Substitutions in a minibinder against a HigA family antitoxin

The target is a HigA family addiction module antitoxin from an uncultured Roseobacter species.

Target sequence: MIALANPRHPREILSVEFIDKMKLTSKSVADSVFLAEDDIESIIAGTIDFTADLALRLSAFFGTTPDFWTALQQSYDLSLVRGNDRLQAKLGRIVPTMAIDIQRSTPY

Starting binder sequence (84 residues): SSPAARAAIERARRELLEEFGSMVDPELFDSVFDLAGEIASAEAAELVAEYAEAMKEYGETPVTAQFFLSQLKEELEELREELQ

Computed backbone of the complex, before any changes:
Amino acid sequence: MIALANPRHPREILSVEFIDKMKLTSKSVADSVFLAEDDIESIIAGTIDFTADLALRLSAFFGTTPDFWTALQQSYDLSLVRGNDRLQAKLGRIVPTMAIDIQRSTPY
Amino acid sequence: SSPAARAAIERARRELLEEFGSMVDPELFDSVFDLAGEIASAEAAELVAEYAEAMKEYGETPVTAQFFLSQLKEELEELREELQ
């Protein structure tokens, strides 16, 4: 799991830390990963989802590990949950099951 | 600053240099660890440890390793400003 101190959505990281910093364009990235320019722009704008298929294409193009983008997405999604006080209150009411002990208890 | 934090930061510096030194810009690497050593707080050591773990799990390529170092630098700069 990527544990960044200030979690950022992978579409922002893609736009700011990769595309802009490397002086690329949405068109040149799209061409390189066999997508339409509108697909890249829609992902950055957040109007379509950051999918596993997209993540693998970007990993191959940018030379990141295959799970880099999906790990960033997971880290961001979990950060939203931690900031949601109503959800945190509900989670506090969930009782863990005692049946998840991976060691066998005594027979029966 | 604490001696335990300094020791942890120096250990991380050696480990990351051995594993990633050929992948990363040496000027960026040195600037990150010089800054961490300048702060030498428990908070700085925790940031270094977090980003070292991310690099060990995900930083197997030069692009990814450089990304984590640059983010660690930004966090250390923010921490230094907060402590002043």
């Amino acid at each position: 799991m990527i544990a960044l101190a200030n979690p950022r959505h992978p579409r922002e990281i893609l736009s700011v830390e990769f595309i802009d910093k490397m002086k690329l364009t949405s068109k040149s990235v799209a061409d390189s990963v066999f997508l339409a320019e509108d697909d890249i722009e829609s992902i950055i704008a957040g109007t379509i989802d950051f999918t596993a298929d997209l993540a693998l294409r970007l990993s191959a193009f940018f030379g990141t590990t295959p799970d880099f983008w999906t790990a960033l997405q997971q880290s961001y999604d979990l950060s939203l949950v931690r900031g949601n006080d109503r959800l945190q209150a509900k989670l506090g009411r969930i009782v863990p099951t005692m049946a998840i002990d991976i060691q066998r208890s005594t027979p029966y | 600053s604490s001696p335990a934090a300094r020791a942890a930061i120096e250990r991380a510096r050696r480990e990351l240099l051995e594993e990633f030194g050929s992948m990363v810009d040496p000027e960026l690497f040195d600037s990150v660890f010089d800054l961490a050593g300048e702060i030498a707080s428990a908070e700085a050591a925790e940031l270094v440890a977090e980003y070292a773990e991310a690099m060990k799990e995900y930083g197997e390529t030069p692009v990814t390793a450089q990304f984590f170092l640059s983010q660690l630098k930004e966090e250390l700069e923010e921490l230094r400003e907060e402590l002043q």

All structures and binding effects described here come from computation, and none has been measured.

Design 1. With binder Thr64 changed to Gln, predicted affinity for the target increases. The starting binder cannot be placed reliably on the target, so there are no old contacts to compare. Gln64, in the binder's fourth helix, lies against the target's Thr64 and Phe68 and hydrogen bonds to the backbone of target Thr65. Its longer side chain probably carries a polar group to a partner that threonine cannot reach. This design becomes the parent sequence, the one on which further substitutions are made and judged.

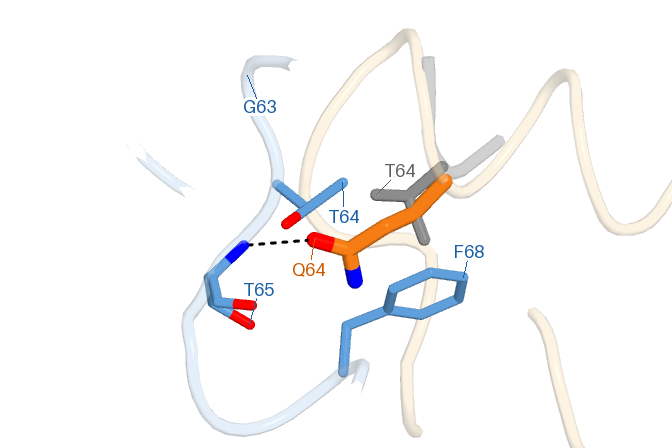
Binder Thr64 to Gln beside target Gly63, Thr64, Thr65 and Phe68, with the old side chain gray, the new one orange and target residues blue. The close-ups each come from a single predicted structure, whose polar contacts are dashed; some don't hold up in repeat predictions, and the text doesn't count them.

Design 2. For Ala54 to Val, Glu60 to Gln and Val63 to Pro together, the computed call is better binding. In the third helix, Val54 fills out against target Ile2 and Leu4, which alanine only grazed. Loop residue 60 keeps its contact with target Thr65, while Pro63 sits more lightly than valine on target Phe18, Gly63 and Thr64. Binder Gln71 also loses its packing with target Glu17, and binder Glu74 its salt bridge with target Lys21. The extra nonpolar contact at 54 is a plausible benefit, though it is not tested alone. All three substitutions are kept.

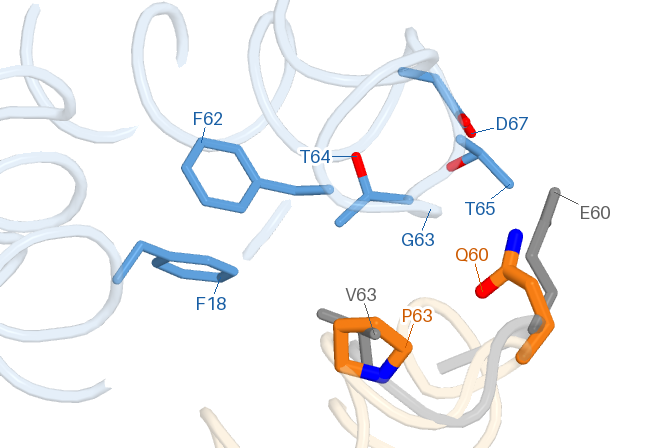
Binder Val63 to Pro and Glu60 to Gln, near target Phe18 and Phe62 through Thr65.

Design 3. Ser2 to Asp, Tyr58 to Gln and Glu74 to Arg weaken predicted binding. Binder Tyr58, in the third helix, hydrogen bonds to the backbone of target Met1 and rests against Met1, Ile2 and Ala71; glutamine merely brushes the first two. Binder Val54 also loses target Leu4. Position 74 exchanges one like-charge neighbor for another, target Glu17 for Arg8, though the new arginine does lie against Arg8. Position 2 has no lasting contact either way. Losing the ring is the likeliest cost, and the parent sequence stays.

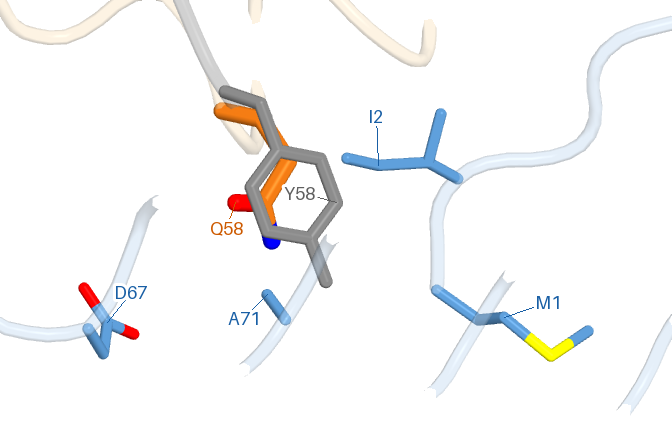
Binder Tyr58 to Gln, with target Met1, Ile2, Asp67 and Ala71.

Design 4. Introduced into the parent sequence, Glu43 to Ala, Glu50 to Tyr and Tyr58 to Gln leave modelled binding about the same. Gln58 retains only target Ile2, and binder Val54 loses Ile2 and Leu4. Meanwhile Tyr50 spreads over target Ala3, Leu4 and Ala5 and hydrogen bonds to the Ala3 backbone, where glutamate touched Leu4 and bonded to the Ala5 backbone. Binder Tyr51 takes over Ala5, and binder Phe67 gains Leu4. Position 43 makes no steady contact. Gains around 50 may offset losses around 58, and nothing is carried forward.

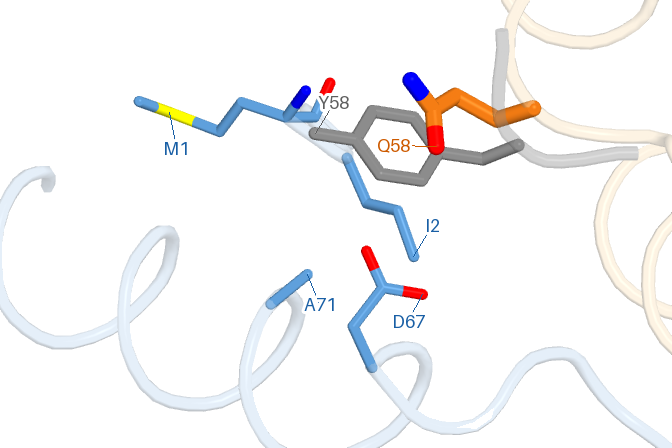
Binder Tyr58 to Gln, shown against target Met1, Ile2, Asp67 and Ala71.

Design 5. After Asp34 to Glu, Gln64 to Glu and Gln71 to Val, predicted affinity falls steeply, and no dependable bound arrangement emerges. In the parent sequence, Gln64 hydrogen bonds to both the backbone and side chain of target Thr65, and Gln71 to target Arg8 and Glu17. Glutamate keeps glutamine's shape but cannot donate a hydrogen bond, and valine's side chain forms none. Either could matter, whereas Asp34 has no steady contact to lose. The design is dropped.

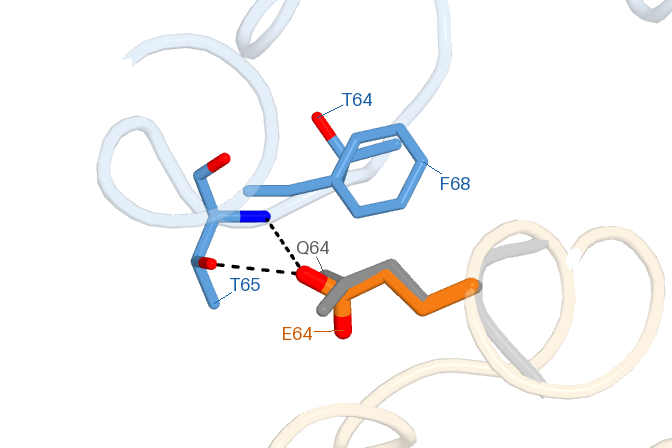
Binder Gln64 to Glu, with target Thr64, Thr65 and Phe68.

Design 6. The computed call on Glu50 to Leu, Phe68 to Gly and Ser70 to Val is much worse binding, with the binder's position left uncertain. Binder Phe68 normally contacts target Ile2 and Phe68; glycine removes that nonpolar surface and tends to destabilize a helix. Leu50 cannot keep glutamate's hydrogen bond to the target Ala5 backbone, and Val70 puts a nonpolar group near target Glu17 and Lys21. The blame cannot be divided, and none is kept.

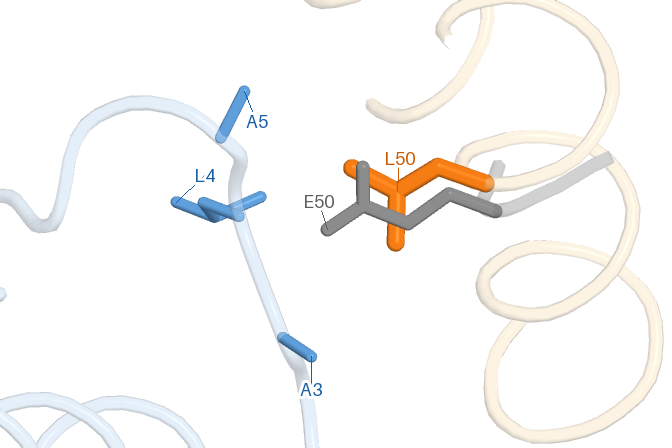
Binder Glu50 to Leu, beside target Ala3, Leu4 and Ala5.

Design 7. Gln64 to Pro, Phe67 to Tyr and Gln71 to Glu greatly weaken predicted binding, and the model no longer settles on a complex. All three sit in the fourth helix. Binder Phe67 nestles among target Ile13, Glu17, Phe18 and Phe68, a mostly nonpolar site where a hydroxyl may be hard to accommodate. Proline gives up Gln64's hydrogen bonds and may distort the helix, while Glu71 brings negative charge near both target Arg8 and Glu17. The parent sequence stands.

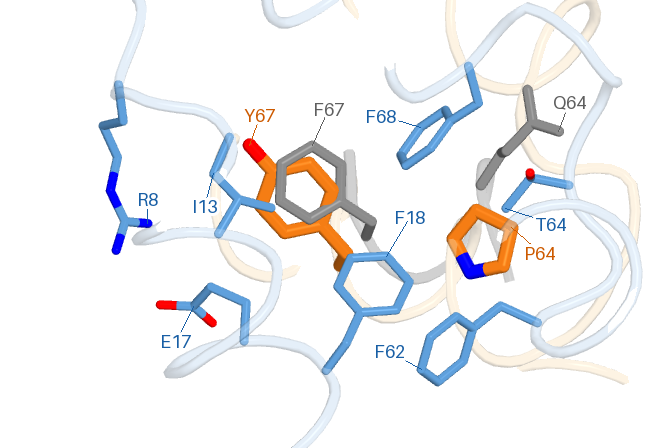
Binder Phe67 to Tyr and Gln64 to Pro, with target Arg8, Ile13, Glu17, Phe18, Thr64 and Phe68.

Design 8. Made alone in the parent sequence, Tyr58 to Gln loosens modelled binding. The hydrogen bond to the target Met1 backbone and the contact with Ala71 disappear, leaving only a faint touch on Met1 and Ile2. Binder Val54 again loses target Leu4. New contacts from binder Pro63 to target Gly63 and from binder Glu75 to the target Asn6 backbone do not compensate. This isolates a cost that could account for design 3 and that the other substitutions in design 4 apparently offset. Tyr58 stays.

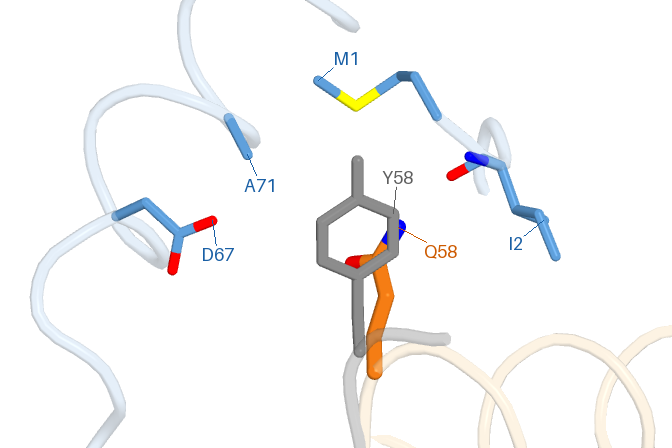
The single substitution of binder Tyr58 to Gln, near target Met1, Ile2, Asp67 and Ala71.

Design 9. With Gln60 to Glu, Gln64 to Tyr and Phe67 to Tyr, expected affinity drops sharply, and the binder cannot be positioned with confidence. Glu60 restores a residue that already contacted target Thr65 in design 1, making it the least likely culprit. Tyr64 puts a bulky ring where a slender amide bonded to Thr65, and Tyr67 again adds a hydroxyl near target Ile13 and Phe18. Crowding at either site is plausible. These substitutions are discarded.

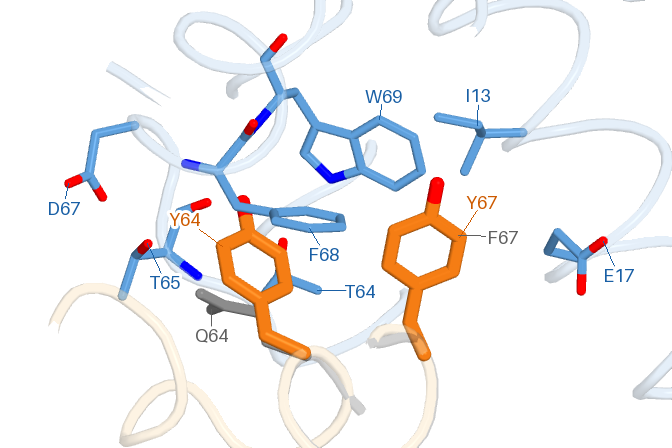
Binder Gln64 to Tyr and Phe67 to Tyr laid onto the earlier design's pose, with target Ile13, Glu17, Thr64, Thr65 and Phe68.

Design 10. For Glu50 to Val, Pro63 to Gln and Phe68 to Asp, the prediction is far poorer binding, without a trustworthy complex. Asp68 offers a charge where a ring met target Ile2 and Phe68, and burying charge against nonpolar groups is costly. Val50 cannot bond to the target Ala5 backbone, while Pro63 has only glancing contacts to lose. As in design 6, positions 50 and 68 change together, so their effects remain entangled. The parent sequence is unchanged.

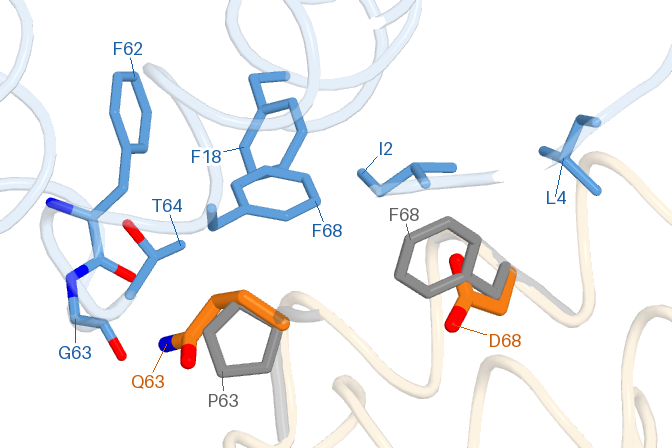
Binder Phe68 to Asp and Pro63 to Gln laid onto the earlier design's pose, with target Ile2, Leu4, Phe18, Gly63 and Phe68.

Design 11. Glu50 to Tyr, Gln71 to Asp and Glu74 to Arg strengthen predicted binding. Tyr50 repeats its pattern from design 4, covering target Ala3 through Ala5 and bonding to the Ala3 backbone, while binder Tyr51 gains Ala5 and binder Phe67 gains Leu4. Asp71 replaces glutamine's hydrogen bonds to target Arg8 and Glu17 with a salt bridge to Arg8. Position 74 no longer holds an acid near Glu17; its arginine bonds to the target Asn6 backbone and lies against Arg8, whose like charge Asp71 may temper. Binder Val54 loses target Leu4, and Tyr58 loses target Ala71. The gain belongs to the trio, which enters the parent sequence.

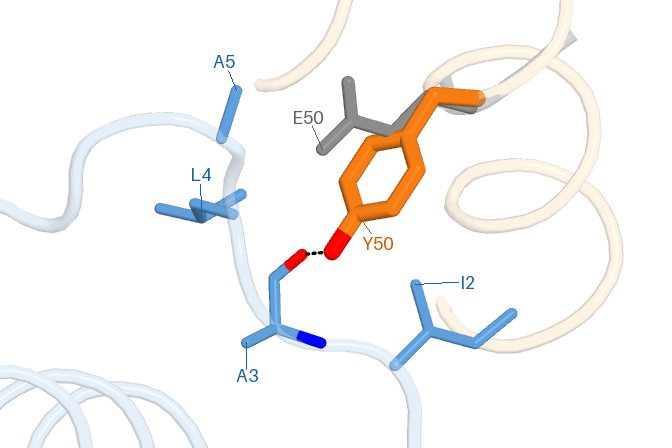
Binder Glu50 to Tyr, along target Ile2, Ala3, Leu4 and Ala5.

Design 12. Added to this parent sequence, Arg11 to Glu, Glu43 to Ala, Val54 to Leu and Gly59 to Ala tighten modelled binding. Only position 54 steadily meets the target: valine now just skims Ala3, whereas the longer leucine reaches both Ala3 and Leu4. Binder Tyr50 gives up target Ala5. Better filling at 54 is the visible explanation, but the other three could act through the binder's own fold. All four are carried forward.

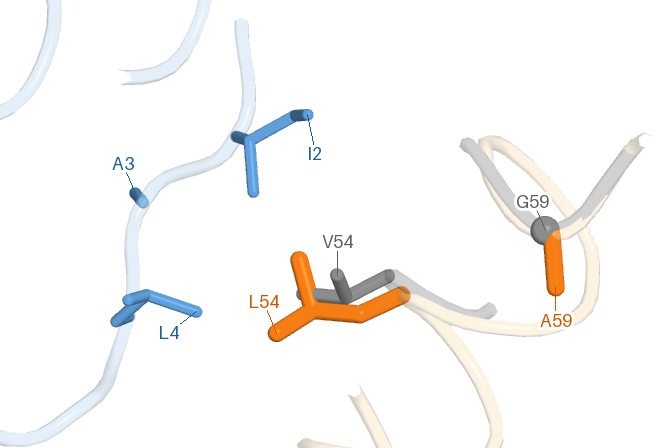
Binder Val54 to Leu and Gly59 to Ala, with target Ile2, Ala3 and Leu4.

Design 13. Following Tyr50 to His, Leu54 to Met, Tyr58 to Ile and Phe67 to Met, computed affinity decreases greatly, and no reliable binding mode remains. The first three alter the helix face that holds target Met1 through Leu4, removing both tyrosines that bond to that stretch of backbone. The fourth trades a rigid ring for a flexible chain among target Leu4, Ile13, Phe18 and Phe68. Nonpolar character alone appears insufficient, although no single substitution can be blamed. The design is set aside.

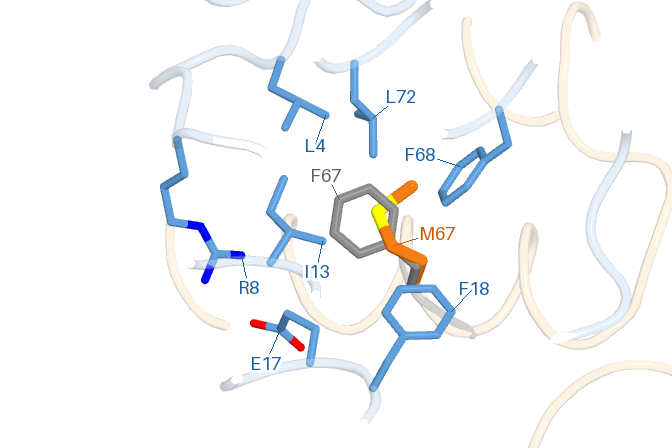
Binder Phe67 to Met laid onto the earlier design's pose, among target Leu4, Ile13, Phe18, Phe68 and Leu72.

Design 14. The computed call on Phe67 to Leu, Ser70 to Gly and Arg74 to Gly is much worse binding, with no convincing placement. Leucine is smaller than phenylalanine and may underfill its site. In the current parent sequence, Ser70 hydrogen bonds to target Glu17 and Lys21, and Arg74 leans on target Arg8. Two glycines remove those side chains and probably loosen the fourth helix as well. None is adopted.

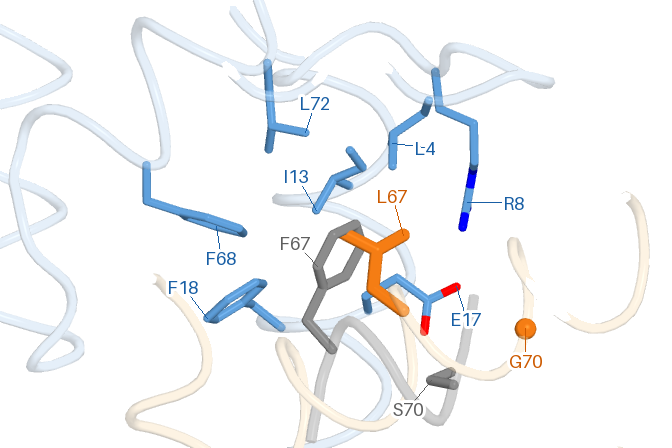
Binder Phe67 to Leu and Ser70 to Gly, with target Leu4, Arg8, Ile13, Glu17, Phe18 and Phe68.

Design 15. Pro63 to Ile, Phe67 to Lys and Arg74 to His severely weaken predicted binding, leaving the complex unresolved. Lysine might pair with target Glu17, but it would bring charge into a site otherwise lined by Leu4, Ile13, Phe18 and Phe68. Ile63 adds bulk where proline only skirts target Phe18 and Phe62, and His74 shortens the side chain lying against target Arg8. Position 67 is the chief suspect, and the parent sequence is retained.

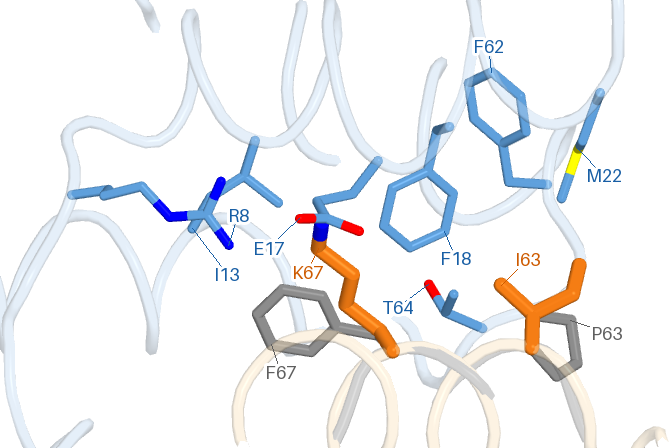
Binder Phe67 to Lys and Pro63 to Ile laid onto the earlier design's pose, with target Ile13, Glu17, Phe18, Phe62 and Thr64.

Design 16. Placed alone in the parent sequence, Tyr58 to Leu reduces expected binding. Leucine keeps the contact with target Ile2 but loses both the packing against Met1 and the hydrogen bond to its backbone. Since polar glutamine and nonpolar leucine each fall short, the position seems to need tyrosine's combination of reach, broad surface and hydroxyl. Tyr58 is kept.

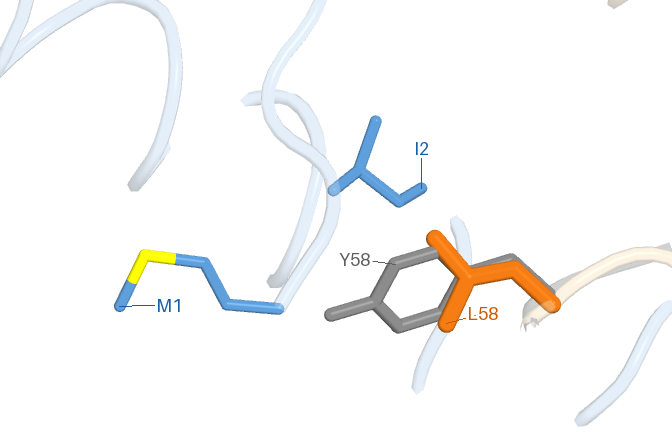
Binder Tyr58 to Leu, beside target Met1 and Ile2.

Design 17. With Tyr58 to Ala, Gln60 to Thr, Thr61 to Gln and Gln64 to Ser, predicted affinity decreases sharply, and the binder's placement becomes unreliable. Alanine removes the ring that holds target Met1 and Ile2. In the loop, Gln60 had touched target Thr65, while Thr61 had bonded to the target Gly63 backbone and rested on target Thr64. Ser64, like the original threonine, is probably too short for glutamine's bonds to Thr65. Several anchors change at once, and the design is dropped.

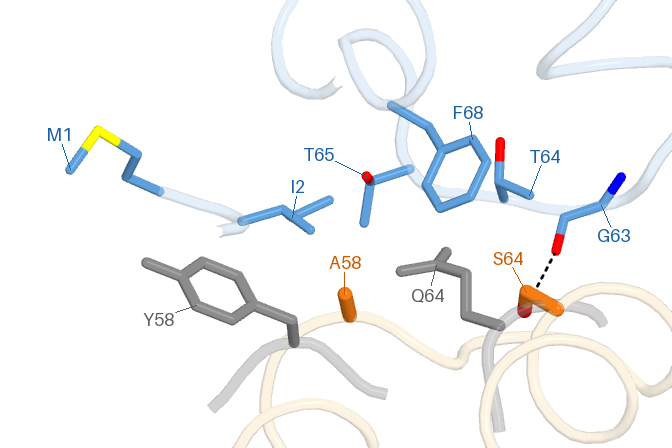
Binder Gln64 to Ser and Tyr58 to Ala, with target Met1, Ile2, Gly63, Thr64, Thr65 and Phe68.

The best design overall is design 12, which accumulates the substitutions of designs 1, 2, 11 and 12. It is predicted to bind far better than the starting binder, with a confidently modelled interface.

Final binder sequence: SSPAARAAIEEARRELLEEFGSMVDPELFDSVFDLAGEIASAAAAELVAYYAELMKEYAQTPPQAQFFLSDLKRELEELREELQ

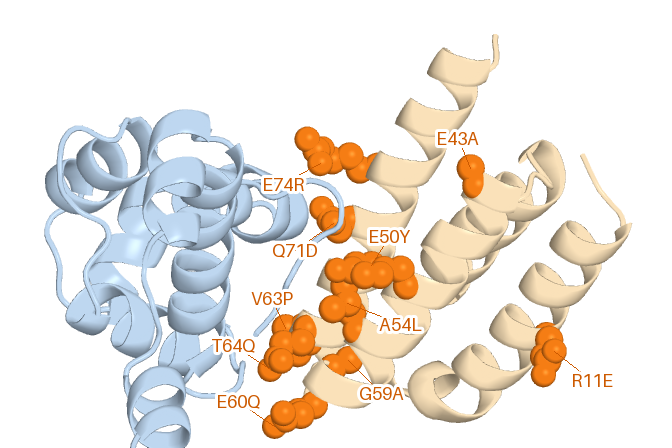
The whole final complex, with the target pale blue, the binder pale orange and side chains that differ from the start as orange spheres.

The predictions favor a binder that grips the target's N-terminal stretch, Met1 through Ala5, with broad side chains that also hydrogen bond to its backbone. Tyrosines at binder positions 50, 51 and 58 do this, with leucine at 54 and phenylalanine at 68 adding nonpolar contact. At 64 they favor glutamine, a long, neutral residue that reaches target Thr65, with Gln60 and Thr61 engaging the same target loop. Single substitutions directly support only Tyr58 and Gln64; the other preferences rest on contacts and combined changes.

The modelled interface also favors phenylalanine at binder 67, amid target Leu4, Ile13, Phe18 and Phe68. Every design that replaces it fares far worse, though always with other substitutions present. At the polar edge, the favored set is Ser70 for target Glu17 and Lys21, Asp71 with Arg74 beside target Arg8, and Glu75 for the target Asn6 backbone. The predictions argue against shrinking Tyr58, replacing Gln64, putting charge at 67 or 68, and introducing glycine into the fourth helix.